Engineer: The target is the RNA-binding protein KhpA from Lactococcus, possibly a single domain of it: MDLDVQELVLTIVKPLTTDPDSVKIDVVAGEEFTEFHLHVAEQDMGRVIGKQGRIIQAIRTLVYSVPVEGKKIRLLVDK

The starting antibody Fv, numbered sequentially along each chain, is: VH: QVQLVQSGAEVKKPGASVKVSCKAFGYILLLLYIHWVRQAPGQGLEWVGWIDVDSGETNYAQKFQGRVTMTRDTSISTAYMELSRLRSDDTAVYYCARWYEAVKVLGIWGQGTMVTVSS VL: DIQMTQSPSSVSASVGDRVTIACRASESISNYLNWYQQRPGKAPQLLIYAADKLLSGVPSRFSGSGSGTDFTLTINSLQPEDFATYYCQQAYSDSLTFGGGTKLEIK

This is the structural model for those sequences.
Amino acid sequence: MDLDVQELVLTIVKPLTTDPDSVKIDVVAGEEFTEFHLHVAEQDMGRVIGKQGRIIQAIRTLVYSVPVEGKKIRLLVDK
Amino acid sequence: QVQLVQSGAEVKKPGASVKVSCKAFGYILLLLYIHWVRQAPGQGLEWVGWIDVDSGETNYAQKFQGRVTMTRDTSISTAYMELSRLRSDDTAVYYCARWYEAVKVLGIWGQGTMVTVSS
Amino acid sequence: DIQMTQSPSSVSASVGDRVTIACRASESISNYLNWYQQRPGKAPQLLIYAADKLLSGVPSRFSGSGSGTDFTLTINSLQPEDFATYYCQQAYSDSLTFGGGTKLEIK
Repeated sequence: MDLDVQELVLTIVKPLTTDPDSVKIDVVAGEEFTEFHLHVAEQDMGRVIGKQGRIIQAIRTLVYSVPVEGKKIRLLVDK
Repeated sequence: QVQLVQSGAEVKKPGASVKVSCKAFGYILLLLYIHWVRQAPGQGLEWVGWIDVDSGETNYAQKFQGRVTMTRDTSISTAYMELSRLRSDDTAVYYCARWYEAVKVLGIWGQGTMVTVSS
Repeated sequence: DIQMTQSPSSVSASVGDRVTIACRASESISNYLNWYQQRPGKAPQLLIYAADKLLSGVPSRFSGSGSGTDFTLTINSLQPEDFATYYCQQAYSDSLTFGGGTKLEIK
């Protein structure tokens, strides 16, 4: 469910940021993947990605472990 | 896929109480809030209130304050709404719906429970 | 409570038409406005959230716009399955309110 993935990602990401109200997700439907495009305030980008991408990769590891029906999902960080 | 399945239709007399159940099935990653919304025949949607499934905290619409009680049993993934001192204008379909706090939507709805109040 | 006023209360339209439904809030609700579709005998289903974001799987002929107090739902090139009742709902307050609904009927 697209809403369940959004809820999970936003619940994890918002507490990591200094401006949680700027945290948003745009959902883009593709044939094989549903893409979740995460947006954060510029000052929070480094915090969410982490050094060597280790934070965003940890988030992806959790999100991609969620059992889903239908299309596979991708979590992308825009900007 | 998460589904909300509600208890069956009820016929009640004025002055009685009704308790409707809403059971969640499927994958439940974060269950935060269940809202109850009713719809009288031929009418629009009317918000009754919500329950925070985790804490048990509730918020009721002013119109229902004092007559509605929302509870839950987390061991069976079930929320309840009880409406007391029923009147004929309480006749409605009662829906439960899952609130997604992060995006602020009622994203999944139960099938509805018809409650008929007649003498 | 934040009152939500929908107009019109009903619309008669033909397949292929463009239909616009208005929703007005009694005070500013920013972009915290959702649209639901309800087919006869069925539960409501979310179409649009945050005023203009389509839920995945909703056809692109649906669009939402507005901010503050004035919002619209537009359906381009109406299809037979679009004949339903549409509700706006404010998500600004912890106490939700719905518009009165707009019934879209086939002409």

All structures and effects on binding here come from computational prediction, not laboratory measurement.

The first mutant combines VH Y100I and E101D in CDR-H3. In the starting design, our initial reference, VH Tyr100 rests against target Leu3, Asp4 and Glu7 and hydrogen-bonds to Asp4, while VH Glu101 makes a backbone hydrogen bond to Glu7. Is this mutant worth pursuing for binding?

Analyst: No, it is predicted to bind worse. It has no reliably modelled position on the target, so its contacts are unknown. Losing the tyrosine's ring and hydroxyl is a plausible cause, but this pair cannot separate the two swaps.

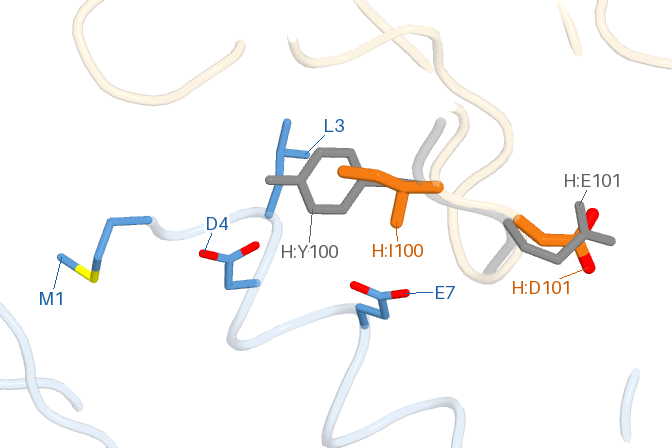
VH Y100I and E101D, with old side chains gray, new ones orange, and target Met1, Leu3, Asp4 and Glu7 blue. Each close-up shows one of several predicted models, with close polar atoms joined by dashes; the text counts only contacts that most of the models share.

Engineer: VH Leu30, in CDR-H1, leans on target Glu7. What is the verdict on L30K?

Analyst: Neutral in the prediction, so the reference stays. The lysine finds no lasting contact, despite the negatively charged glutamate nearby. The leucine's contact seems to contribute little.

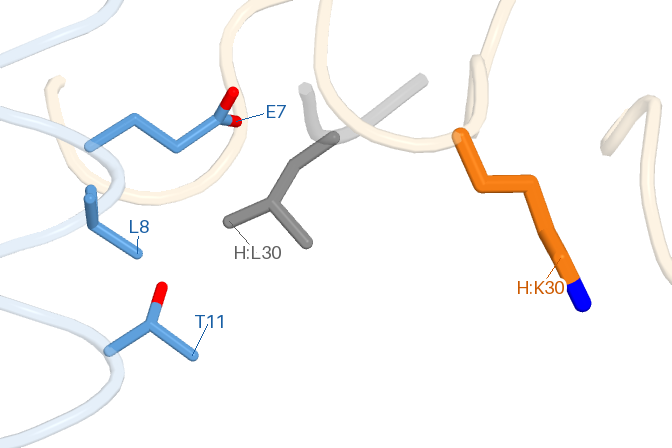
VH L30K with target Glu7, Leu8 and Thr11.

Engineer: Its neighbour, VH Leu29, only grazes target Val66. What would you anticipate from L29Q?

Analyst: Essentially no change in predicted binding. The glutamine brushes target Leu8 and Val66, and elsewhere VL Ser56 loses its hydrogen bond to target Asp2. Trading one marginal contact for another probably matters little, and the swap is not kept.

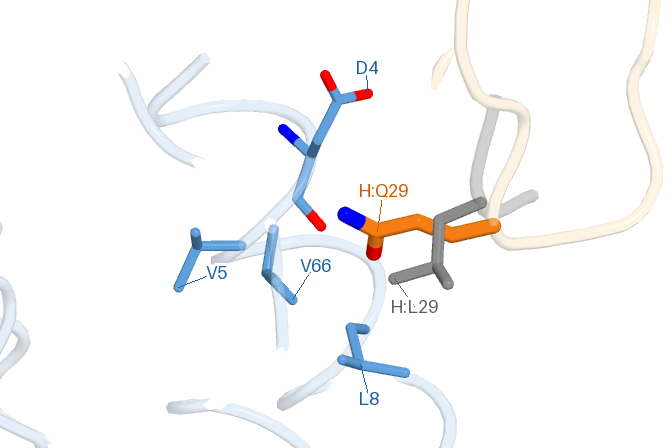
VH L29Q with target Asp4, Val5, Leu8 and Val66.

Engineer: In CDR-H3, VH Val103 sits against target Gln6. True or false: with V103L, the antibody no longer binds as well as the reference.

Analyst: False; it is predicted to bind far better, and this mutant becomes the reference. The leucine contacts target Leu3, Gln6, Glu7 and Leu10 and adds a backbone hydrogen bond to Glu7. VH Ala102 stops packing against Glu7, and VH Val105 loses touch with Leu3. The longer side chain likely outweighs those losses by spanning successive turns of the target helix and covering its hydrophobic leucines.

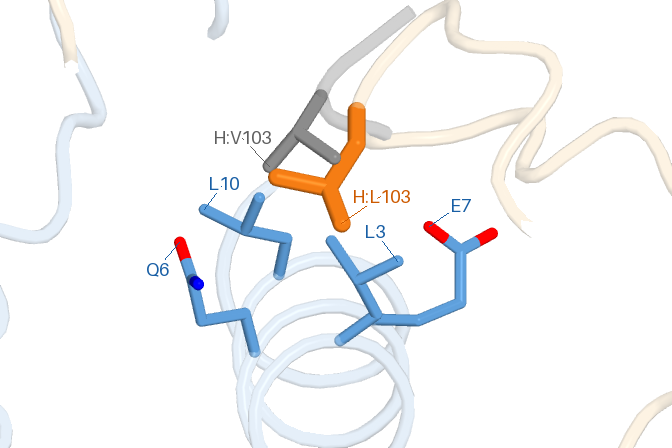
VH V103L with target Leu3, Gln6, Glu7 and Leu10.

Engineer: In the same loop, VH Arg98 forms a salt bridge with target Asp4, and VH Glu101 has its backbone bond to Glu7. Suppose R98Q and E101D are introduced together. What happens to binding?

Analyst: It is expected to weaken greatly, so both are set aside. No dependable arrangement of the complex emerges. Neutral glutamine cannot replace the arginine's charge pairing, which may explain the drop, though the aspartate could share the blame.

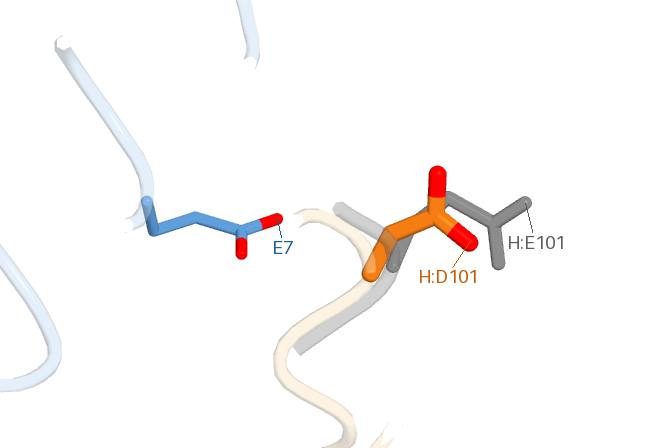
VH E101D with target Glu7, the mutant overlaid on the reference pose.

Engineer: Now take VH Y100I alone, replacing the tyrosine that covers target Leu3, Asp4 and Glu7 and hydrogen-bonds to Asp4. Is that worth pursuing?

Analyst: No, computed binding is far worse, and the antibody cannot be placed with confidence. This time the loss belongs to a single swap. Isoleucine is hydrophobic but has neither a broad, flat ring nor a hydroxyl, which suggests that hydrophobicity alone is not enough here.

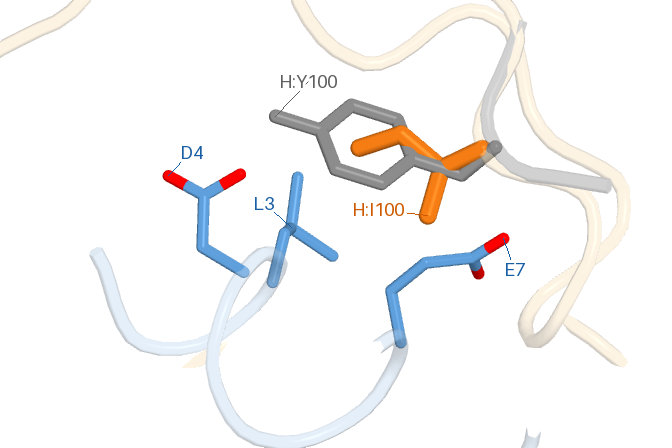
VH Y100I superimposed on the reference pose, with target Leu3, Asp4 and Glu7.

Engineer: VH Ala102, also in CDR-H3, now touches target Leu10 and makes backbone hydrogen bonds to Glu7 and Lys14. Your verdict on A102Y?

Analyst: Detrimental, by the prediction, so alanine stays. The tyrosine lies across target Glu7, Leu10, Thr11 and Lys14 and keeps the backbone bond to Glu7, but the one to Lys14 disappears. VH Leu30 also loses its packing against target Leu8, as does VH Leu103 against Glu7. The ring probably makes room for itself by nudging its neighbours out of a closer fit.

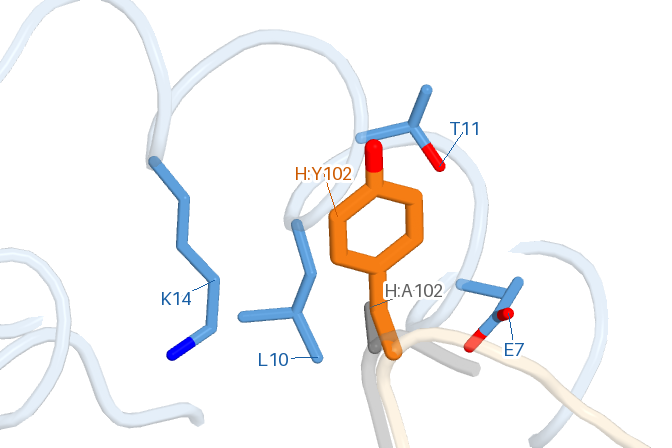
VH A102Y with target Glu7, Leu10, Thr11 and Lys14.

Engineer: What would you anticipate from VH E101D with A102F? Both original residues bond through the backbone to target Glu7, and the alanine also bonds to Lys14 and touches Leu10.

Analyst: A large decline in predicted binding. Both bonds to Glu7 survive, and the phenylalanine covers target Glu7, Leu10, Thr11 and Lys14, but the Lys14 bond goes again. VH Tyr27 leaves target Pro67 and VH Leu103 stops packing against Glu7, although VH Val105 regains Leu3. Crowding by a ring would fit both aromatic swaps at VH 102, but the aspartate's share is unresolved.

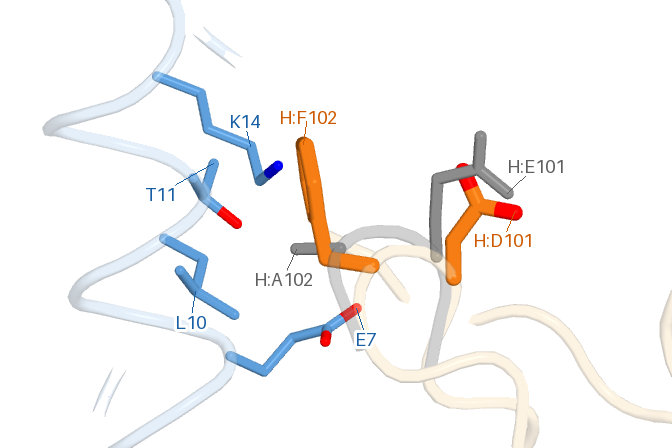
VH A102F and E101D with target Glu7, Leu10, Thr11 and Lys14.

Engineer: Further along CDR-H3, VH Val105 has no consistent target contact in the reference. True or false: with V105L, the antibody no longer binds as well.

Analyst: False; modelled binding improves, and V105L joins V103L in the reference. The leucine settles against target Leu3. Its extra carbon plausibly closes a gap that valine leaves, burying more hydrophobic surface.

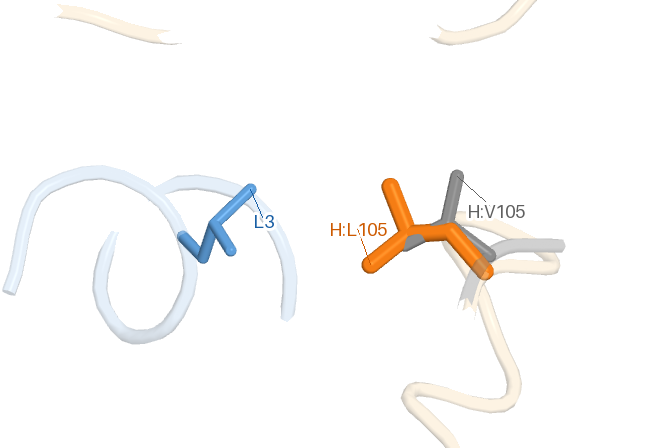
VH V105L with target Leu3.

Engineer: Suppose VH E101Y is introduced, where the glutamate's only contact is its backbone bond to target Glu7. What happens to binding?

Analyst: Little change is predicted, and glutamate is retained. The tyrosine keeps the same bond, as one might expect of a main-chain interaction. VL Tyr32 gains a hydrogen bond to target Asp21 without evident benefit. Tolerance of tyrosine does not clear aspartate, whose short, charged side chain could affect the loop differently.

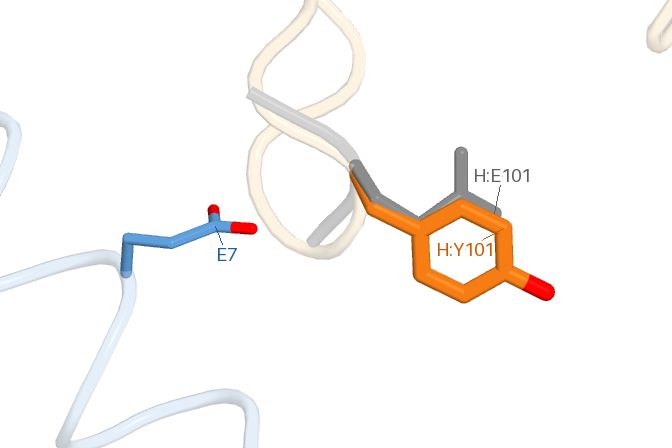
VH E101Y with target Glu7.

Engineer: VH Leu103 nestles among target Leu3, Gln6, Glu7 and Leu10, with a backbone bond to Glu7. Is L103N worth pursuing?

Analyst: No, it is predicted to bind far worse. Asparagine only skims those residues and lacks the backbone bond. VH Ala102 regains packing against Glu7, but VL Lys53 loses its salt bridge to target Asp26. Asparagine is roughly leucine's shape but polar, so this spot appears to need a nonpolar surface as well as reach.

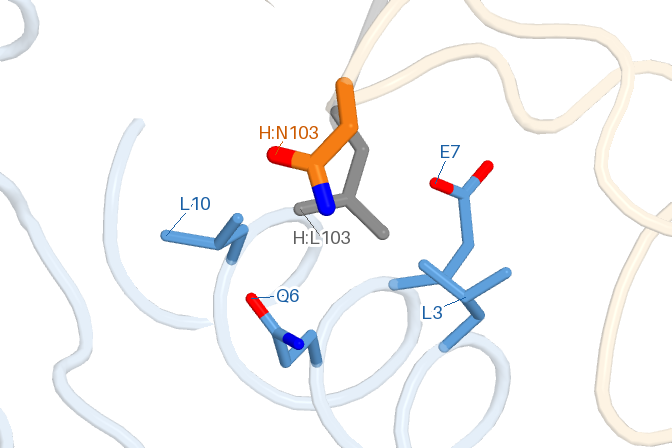
VH L103N with target Leu3, Gln6, Glu7 and Leu10.

Engineer: VH Leu30 currently rests on target Glu7 and Leu8, and VH Leu103 has the helix contacts just described. Verdict on L30V together with L103Y?

Analyst: Strongly detrimental in the prediction, with no trustworthy pose from which to read contacts. Tyrosine may be too bulky for the space that leucine fills at VH 103. The earlier tolerance of lysine at VH 30 points that way too, but neither swap is isolated.

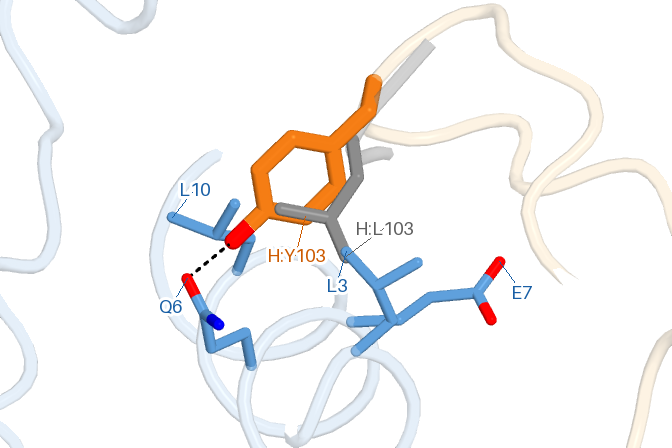
VH L103Y with target Leu3, Gln6, Glu7 and Leu10.

Engineer: Back to VH Tyr100, with its packing against target Leu3, Asp4 and Glu7 and its hydrogen bond to Asp4. What would you anticipate from Y100H?

Analyst: A steep decline in computed binding, and the antibody's placement becomes uncertain. Histidine is aromatic and can form hydrogen bonds, but it is smaller and more polar. It probably cannot cover the same surface while reaching Asp4.

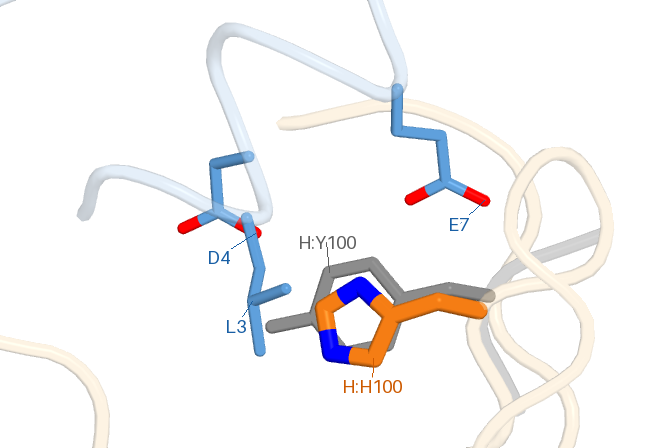
VH Y100H with target Leu3, Asp4 and Glu7.

Engineer: VH Y100K puts lysine in place of that same tyrosine, beside target Leu3, Asp4 and Glu7. True or false: this mutant no longer binds as well as the reference.

Analyst: True, it is predicted to bind much less well, again without a reliable pose. Lysine could in principle pair with either acidic residue, but charge evidently does not compensate. Together with isoleucine and histidine, it suggests that the site depends on tyrosine's combination of a large ring and a terminal hydroxyl.

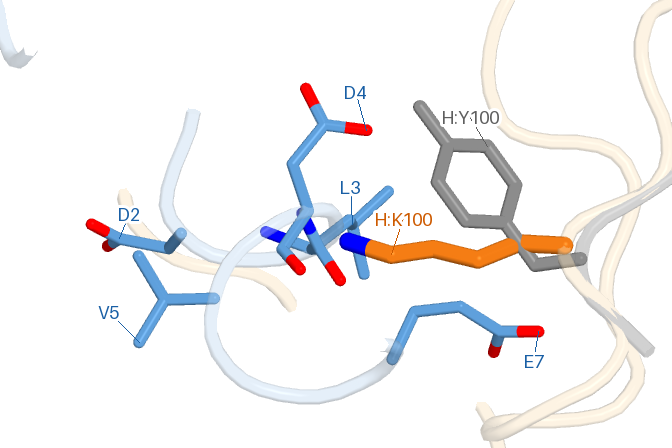
VH Y100K overlaid on the reference pose, with target Asp2, Leu3, Asp4, Val5 and Glu7.

Engineer: In CDR-L2, VL Ser56 now makes only glancing contact with target Asp2. Suppose S56N is introduced. What happens to binding?

Analyst: Hardly any change is expected, so serine stays. The asparagine lies against Asp2 and hydrogen-bonds to it. A polar contact like this may gain little because both partners give up bonds to water to form it.

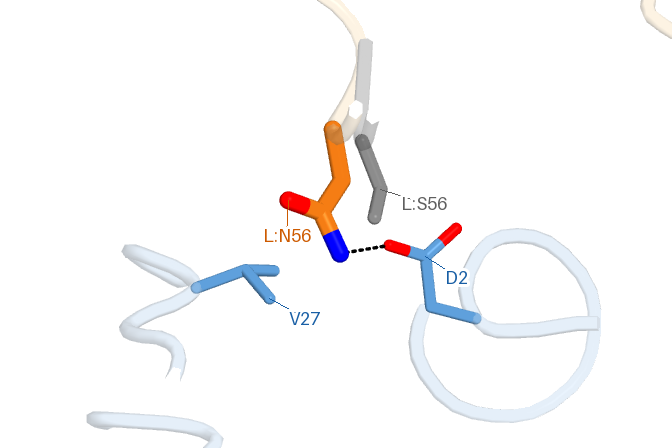
VL S56N with target Asp2 and Val27.

Engineer: VH L30M replaces the CDR-H1 leucine that touches target Glu7 and Leu8. Is it worth pursuing?

Analyst: Not for binding, which is predicted to be about the same, so the reference stands. Methionine contacts target Leu8 and Thr11, and VL Tyr32 picks up a hydrogen bond to target Asp21. This looks like an even exchange of contacts at a fairly permissive position.

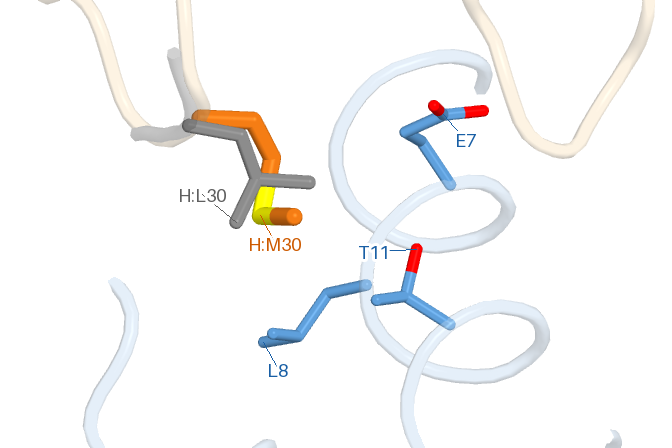
VH L30M with target Glu7, Leu8 and Thr11.

Engineer: In the current reference, VH Leu29 lies against target Asp4, Leu8 and Val66, while VH Asp52 in CDR-H2 has no stable target contact. Verdict on L29I with D52K?

Analyst: Beneficial, according to the prediction, and both enter the reference. The isoleucine keeps only the Val66 contact, and the lysine has no steady partner on the target. The contacts do not explain the gain, and neither swap can be credited alone.

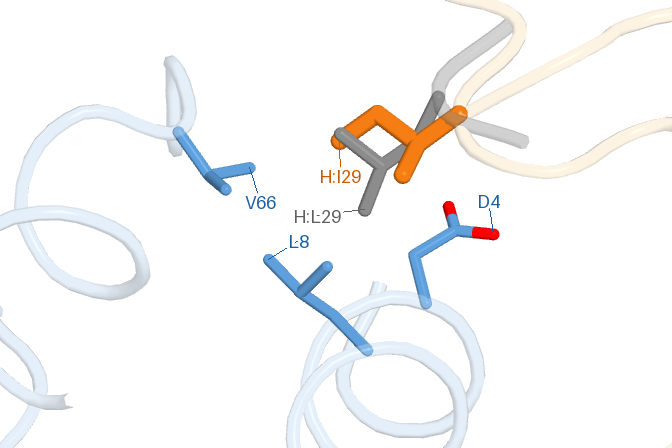
VH L29I with target Asp4, Leu8 and Val66.

Engineer: Which design ranks best overall?

Analyst: The one carrying VH L29I, D52K, V103L and V105L. It is predicted to bind far better than the start, with a confidently modelled interface. Its sequence is: VH: QVQLVQSGAEVKKPGASVKVSCKAFGYIILLLYIHWVRQAPGQGLEWVGWIKVDSGETNYAQKFQGRVTMTRDTSISTAYMELSRLRSDDTAVYYCARWYEALKLLGIWGQGTMVTVSS VL: DIQMTQSPSSVSASVGDRVTIACRASESISNYLNWYQQRPGKAPQLLIYAADKLLSGVPSRFSGSGSGTDFTLTINSLQPEDFATYYCQQAYSDSLTFGGGTKLEIK

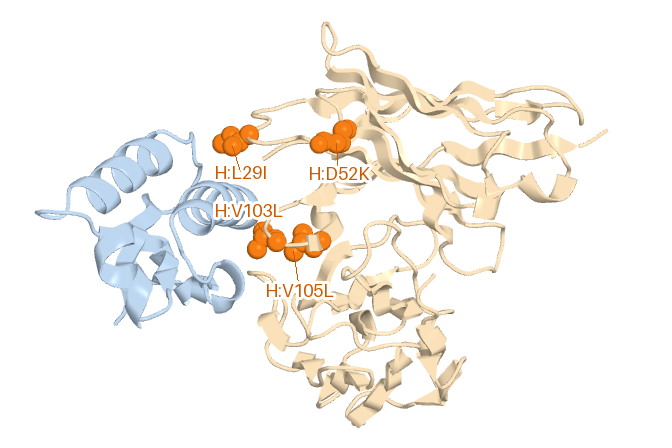
The whole final complex, with the target pale blue, the antibody pale orange, and side chains that differ from the start as orange spheres.

Engineer: What does this target want from a binder?

Analyst: The predictions favor a CDR-H3 fitted closely along the target helix from Leu3 to Lys14. That means tyrosine at VH 100 to cover Leu3, Asp4 and Glu7 and bond to Asp4, leucine at VH 103 to reach both Leu3 and Leu10, and leucine at VH 105 against Leu3. A small alanine at VH 102 preserves the backbone bonds to Glu7 and Lys14. VH Arg98 pairs with target Asp4 and looks worth keeping, though its replacement appears only in a double mutant.

Around that core, CDR-H1 meets target Glu7, Leu8, Thr11, Val66 and Pro67, while VL Tyr49, Lys53 and Leu55 engage target Gln6, Asp26 and Leu3, respectively. VH Ile29 and Lys52 are favored as a pair, whereas the single swaps at VH 29, 30 and 101 and VL 56 leave predicted binding about level.

The predictions argue against isoleucine, histidine or lysine at VH 100, a large ring at VH 102, and a shorter or polar side chain at VH 103. Tyrosine at VH 103 and aspartate at VH 101 also deserve caution, although both appear only alongside other swaps.